Side-chain changes in an antibody Fv designed against a Streptomyces transposase

The target is a Streptomyces transposase, or possibly one domain of it: MRAAVPPFTEVGLRRVLEKVQRWAPYVDGLLLDDVAAVLDDYTPTEHEVDEHAQRLRGHLMRLVHLAVVSKVAEQDGQVADLIERGRAIGTEEVPTDHRRAVGHLRRMAWTLDELLERLLAHQCLGEAP

The starting binder is an antibody Fv, made of a VH and a VL domain: VH: QVQLQESGPGLVKPSETLSLTCTVSGFSVSNRNLHWVRQAPGKGLEWLGVIDRKGDTNYNTPFTSRLTISVDTSKNQFSLKLSSVTAADTAVYYCARGYSFFPGHWGQGTLVTVSS VL: EIVLTQSPDFQSVTPKEKVTITCRASQSIGDNLHWYQQKPDQSPKLLIKHADYSASGIPSRFSGSGSGTDFTLTINSLEAEDAATYYCQQSESSLATFGQGTKLEIK

Modelled complex:
Amino acid sequence: MRAAVPPFTEVGLRRVLEKVQRWAPYVDGLLLDDVAAVLDDYTPTEHEVDEHAQRLRGHLMRLVHLAVVSKVAEQDGQVADLIERGRAIGTEEVPTDHRRAVGHLRRMAWTLDELLERLLAHQCLGEAP
Amino acid sequence: QVQLQESGPGLVKPSETLSLTCTVSGFSVSNRNLHWVRQAPGKGLEWLGVIDRKGDTNYNTPFTSRLTISVDTSKNQFSLKLSSVTAADTAVYYCARGYSFFPGHWGQGTLVTVSS
Amino acid sequence: EIVLTQSPDFQSVTPKEKVTITCRASQSIGDNLHWYQQKPDQSPKLLIKHADYSASGIPSRFSGSGSGTDFTLTINSLEAEDAATYYCQQSESSLATFGQGTKLEIK
């Protein structure tokens, strides 16, 4: 006998479905707030730049990973472009000049926002109420 | 896919209130800044105002006394009301989604004519 | 109030040519300048954000530059489909404003 087959009782099937549903990523307010913080009317201070960059990089790497594993780039060339932009901007060092550093944060946030929108449109993510 | 669709009467009488609704899909109205922009026939773009994610509004100066932008999260819609209209308010009206004070994704537009 | 003045108002251009459209702000707006394309009977389409960042899906022949008060949209090799009206727009103030527009036609 080979390794045990997963349970197919109704309870077991519900547990598998719940795990799959919990694996589906959702956009939450934290991601939207982090994007808004650098794109709307707030300019980070020099002390805040590294914190913002770290959070944005985390979001960006997570969404780039999701975009790659979902294979949506095979049907959406704009996603393929955003994956490439995301990898490039996500590995660049934040400039030491404050104005250039803010520009870097904005490019990360724009890339993140555009990738997010395309993944939502392809139903690779859910959006929390 | 982000989509925005304007709806409302195409004809409004002078002195009445112009009322438009923007129905959106692919995003929640509570998570984005929402704009109204208009374009009179043969003219350029005129920004009317924005409502942010907190419900705070900013209106273009000529419209502060006549314009109301509001959100209905249960219907995933936002609305424009422009009171006391005149022929000068005849325009194509666009709803749009964006950040801060620049629109990004636009609806198709709806022509509103103010005429007796 | 921030006024944006575009130049030229109108330009008739030949395909493959380089086209330059300028936008001048009445006061410094940093990099808070965006460019839109509007084809006849269509909604505006965002091309360039924050002076030089191209929106997703925009052809590489479009580029933006500038900061402060002087901004430029460049089309490096014009195509027939680029016939449209182009608008700049500033987001520095809470009272967003558009330039008057630049209409490009193909010879």

The site is largely helical. Target Trp110 offers a broad aromatic surface, with acidic residues (Asp33, Asp40, Asp113, Glu117) facing VH and arginines (Arg85, Arg106, Arg107) facing VL. VH Tyr99 lies against target Val35 and Leu39 and hydrogen bonds to target Asp113, while VL Lys49 and VL Asp31 pair with target Glu114 and Arg106, respectively.

All structures and outcomes here are computed predictions, and none has been tested by experiment. Each variant is compared with the template, meaning the best design so far. Binder residues are marked VH or VL and numbered sequentially along each chain.

Variant VH R97T with VL S56K behaves, in the prediction, as a severely compromised binder. In the template, VH Arg97 in CDR-H3 forms a salt bridge with target Glu117, and VL Ser56 in CDR-L2 hydrogen bonds to target Gln78. Threonine has neither the charge nor the reach to keep that bridge, and lysine puts a long cation in a small residue's place. Either could be costly, but the variant has no reliable pose to inspect.

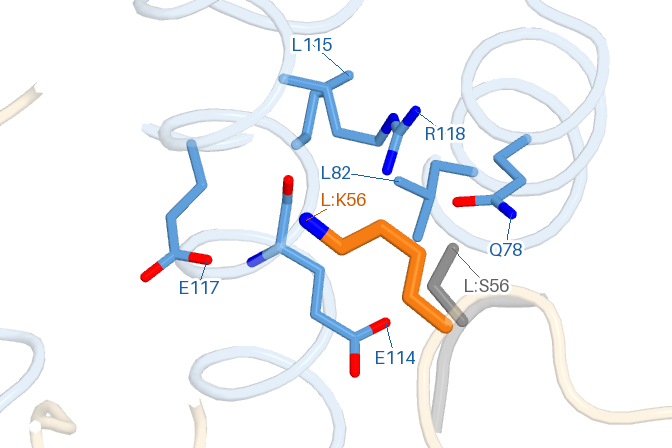
VL S56K laid onto the template's pose near target Gln78, Leu82 and Glu114, with the old side chain gray, the new one orange and target residues blue. Dashes in these pictures mark polar contacts in a single prediction; some don't hold up in repeat predictions, and the text doesn't count them.

If the binder is given VL Y53H, it will likely bind the target worse. VL Tyr53 in CDR-L2 rests against target Arg107 and Trp110 and hydrogen bonds to target Arg85 and Thr111. The histidine's placement is uncertain, but its smaller, more polar ring may cover this patch less well.

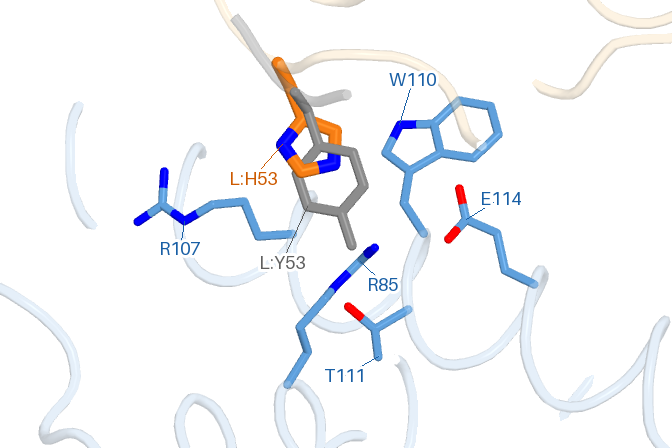
VL Y53H among target Arg85, Arg107, Trp110 and Thr111.

The predicted result for VH F27R with VL H50K and VL Y53W is a large setback. VH Phe27 in CDR-H1 only grazes target Glu127, whereas VL His50 in CDR-L2 both touches and hydrogen bonds to target Trp110. With VL Tyr53 also replaced, two partners of that tryptophan are altered at once. This is a plausible cause, though no dependable pose emerges and the three effects cannot be separated.

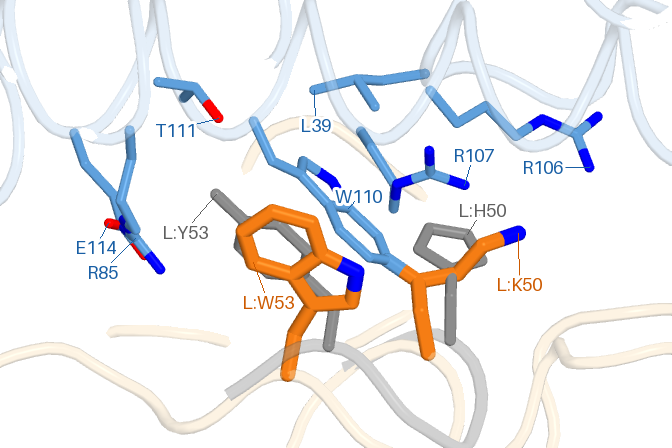
VL Y53W and VL H50K near target Arg85, Arg106, Arg107 and Trp110.

It seems from the modelling that the variant with VH R32Y and VL Y53F binds less strongly than the template. The first change removes the charge that pairs VH Arg32, in CDR-H1, with target Glu127. The second keeps the ring of VL Tyr53 but removes its hydrogen-bonding hydroxyl. Without a trustworthy structure, it is unclear whether either loss is responsible. The starting design remains the template.

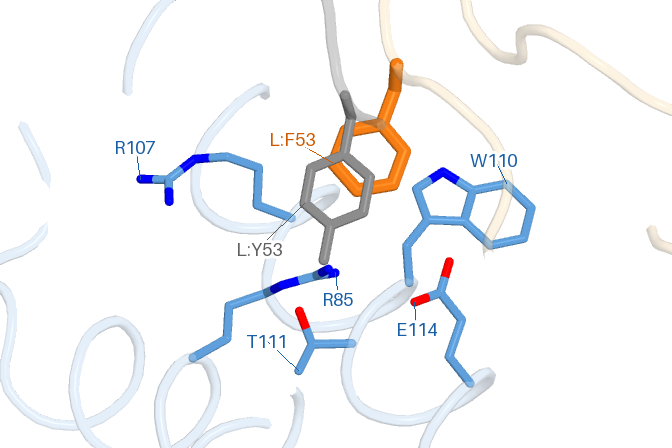
VL Y53F beside target Arg85, Trp110 and Thr111.

Next comes VH F102V, and the predicted call is that it enhances binding. VH Phe102 in CDR-H3 leans on target Trp110, while the valine makes no lasting target contact in this variant. Elsewhere, VL Asp52 gains a salt bridge with target Arg107, and VL Tyr53 gains a hydrogen bond to the backbone of target Thr111. Removing a bulky ring may let CDR-L2 settle more favorably, so a change is best judged across the whole interface. This variant becomes the template.

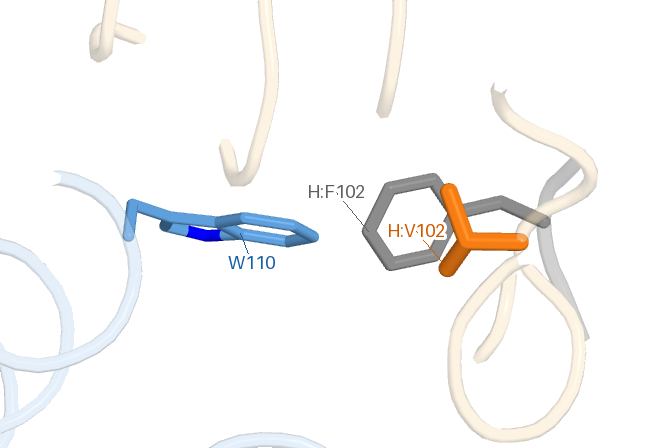
VH F102V next to target Trp110.

When VH G104T, VL Y53F and VL S91N are introduced, the complex is predicted to be tighter. VH Thr104 in CDR-H3 reaches target Trp110, where glycine had no stable contact. VL Phe53 gives up the tyrosine's hydrogen bonds but lies against target Arg85, Arg107 and Trp110, and VL position 91 in CDR-L3 has no persistent contact before or after. The added packing may help, although no change is tested alone. The hydroxyl is at least dispensable in this setting, and all three changes are carried forward.

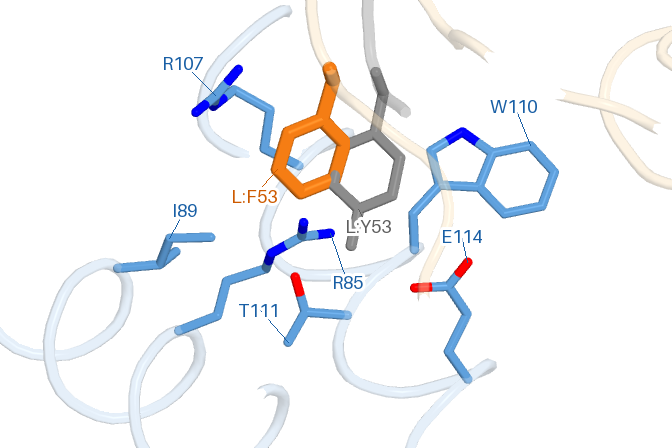
VL Y53F with target Arg85, Ile89, Arg107 and Trp110.

Variant VH N31E with VL D52Y is modelled as a much poorer binder. VH position 31 in CDR-H1 touches target Leu32 as either asparagine or glutamate. VL Tyr52, however, loses the aspartate's salt bridge to target Arg107 and finds no steady replacement. The pose also shifts, and VL Ser56 loses contact with target Glu114. The broken charge pair is a reasonable suspect, but a new carboxylate beside a leucine could contribute too. Neither change is kept.

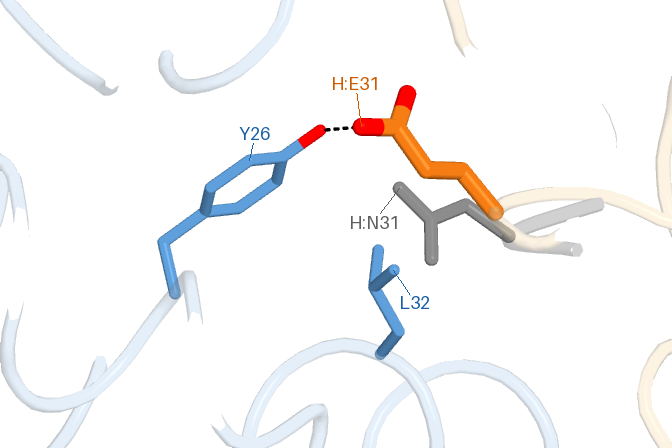
VH N31E near target Tyr26 and Leu32, with the template laid onto the variant's pose.

Given VH F101R, the binder is expected to hold the target about as well as before. VH Phe101 in CDR-H3 sits against target Asp41, and arginine turns that contact into a salt bridge. Charged groups must shed water to pair up, which may cancel the benefit here. The template keeps its phenylalanine.

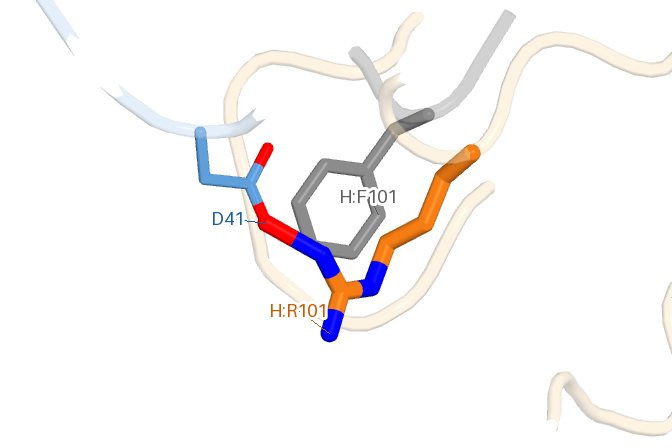
VH F101R beside target Asp41.

For VH R53Y, the prediction is a setback. VH Arg53 in CDR-H2 forms a salt bridge with target Asp33, whereas tyrosine rests on target Ala36. A small nonpolar contact apparently cannot replace a complementary charge on this acidic stretch, so the arginine stays.

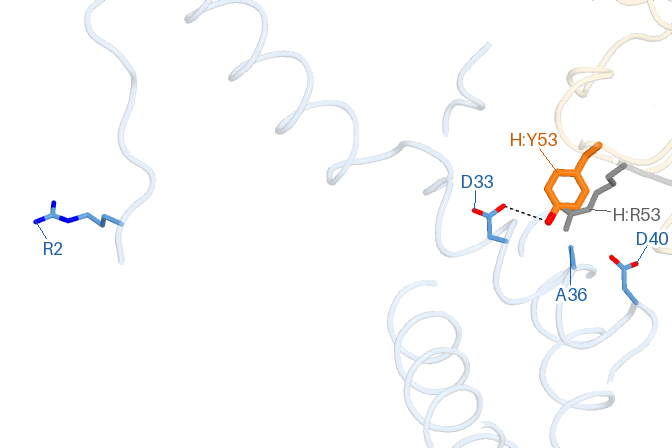
VH R53Y near target Asp33, Ala36 and Asp40.

The VL F53L variant appears, by computation, to bind less strongly than the template. Phenylalanine spans target Arg85, Arg107 and Trp110, but leucine only brushes Arg107. Target Trp110 also loses its packing with VH Tyr99 and its hydrogen bond with VL His50. New contacts, including a salt bridge from VH Arg32 to target Glu117, do not make up the difference. A flat ring probably suits the planar arginine and tryptophan groups better than a branched chain does, and the phenylalanine is retained.

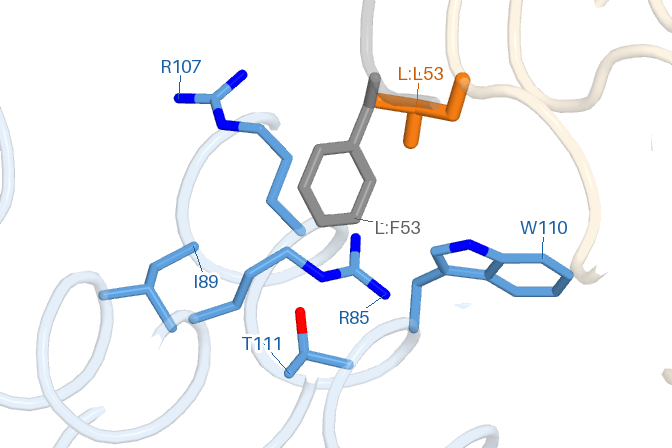
VL F53L among target Arg85, Ile89, Arg107 and Trp110.

Turning to VH S100G with VL A55H, the predicted call is stronger binding. VH Ser100 in CDR-H3 touches target Leu39 and Asp40 and hydrogen bonds to the Leu39 backbone. Glycine instead uses its own backbone to bond to target Asp40. In CDR-L2, VL His55 packs against target Glu114, which alanine hardly reached, and VL Ser56 gains a hydrogen bond to the same glutamate. Backbone freedom in one loop or fuller contact in the other could explain the gain. Both changes enter the template.

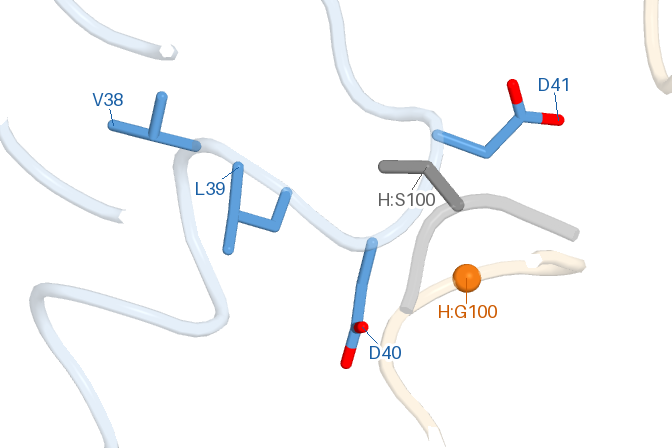
VH S100G beside target Leu39, Asp40 and Asp41.

When VH N33R and VH F101Y are introduced, the modelled complex is about as tight as before. VH Asn33 in CDR-H1 scarcely meets target Asp40, while arginine forms salt bridges with both target Asp40 and Asp41. VH Tyr101 lies against target Asp41 as phenylalanine does. The contacts do not explain why the extra bridges bring no gain, and the template is unchanged.

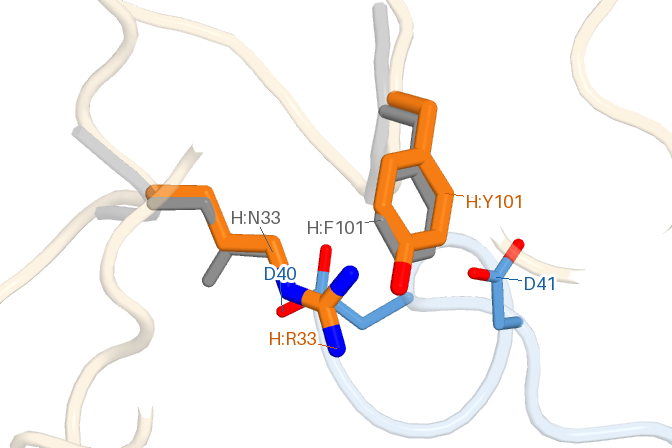
VH N33R and VH F101Y with target Asp40 and Asp41.

Variant VH F101L is predicted to behave much like the template. Leucine makes only glancing contact with target Asp41, so the phenylalanine's packing there seems to contribute little. This fits the neutral results with arginine and tyrosine at the same position. The change is not adopted.

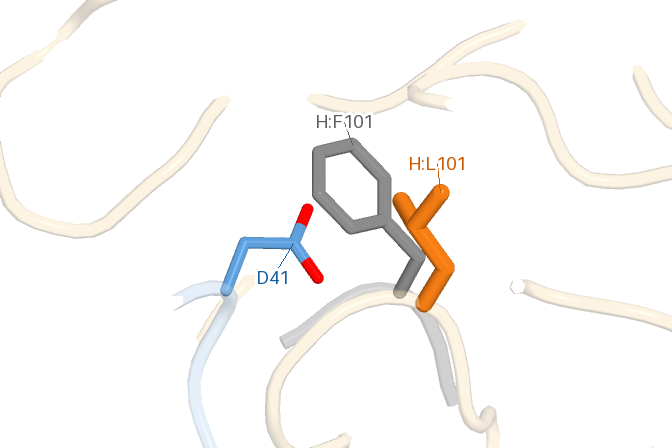
VH F101L next to target Asp41.

If the binder is given VH R32F and VL N91S, it is expected to bind the target better. In the current template, VH Arg32 pairs with target Asp113, which phenylalanine only skims. VL position 91 returns to its original serine and loses a faint contact with target Asp41. Meanwhile, VL Asn32 gains a hydrogen bond to target Arg106, and VL His50 gains packing against target Trp110. The local contacts do not explain the improvement, which may reflect a small adjustment across the interface. Both changes are kept.

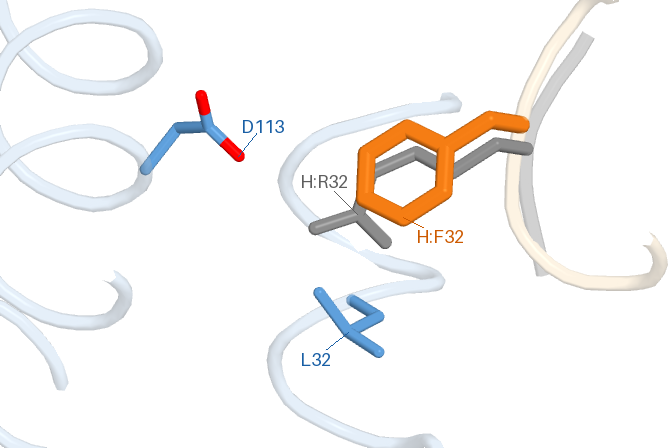
VH R32F near target Leu32 and Asp113.

This last variant is the best overall and is predicted to be far better than the start. It carries VH R32F, S100G, F102V and G104T, together with VL Y53F and A55H: VH: QVQLQESGPGLVKPSETLSLTCTVSGFSVSNFNLHWVRQAPGKGLEWLGVIDRKGDTNYNTPFTSRLTISVDTSKNQFSLKLSSVTAADTAVYYCARGYGFVPTHWGQGTLVTVSS VL: EIVLTQSPDFQSVTPKEKVTITCRASQSIGDNLHWYQQKPDQSPKLLIKHADFSHSGIPSRFSGSGSGTDFTLTINSLEAEDAATYYCQQSESSLATFGQGTKLEIK

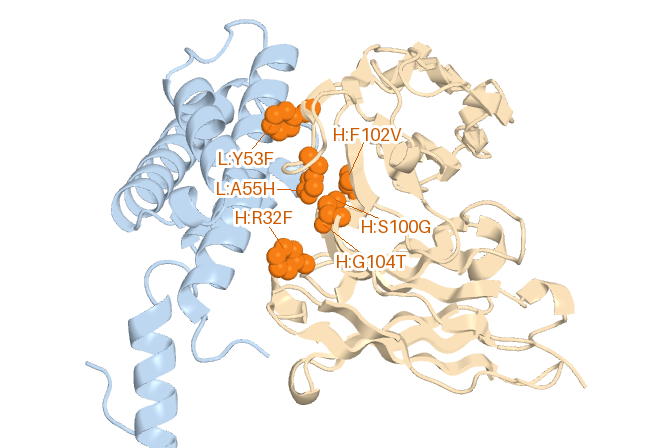
The whole final complex, with the target pale blue, the binder pale orange and the side chains that differ from the start as orange spheres.

The predictions favor a binder that surrounds target Trp110. In the final complex, VH Tyr99, Val102 and Thr104 and VL Lys49, His50 and Phe53 all touch it. A six-membered aromatic ring suits VL position 53, where histidine and leucine fare worse, while compact valine is preferred to phenylalanine at VH position 102.

Around that center, the favored design matches charges: VH Arg53 with target Asp33 and Asp40, VH Arg97 with target Glu117, VL Asp31 with target Arg106, and VL Lys49 with target Glu114. It also has hydrogen bonds from the backbone of VH Gly100 to target Asp40, and from VL His55 and Ser56 to target Glu114.

The predictions argue against giving up VH Arg53 and, less certainly because the changes came in groups, VH Arg97, VL His50 or VL Asp52. They do not reward every salt bridge, however. VH position 32 can do without one, and those added from VH positions 33 and 101 bring no clear benefit.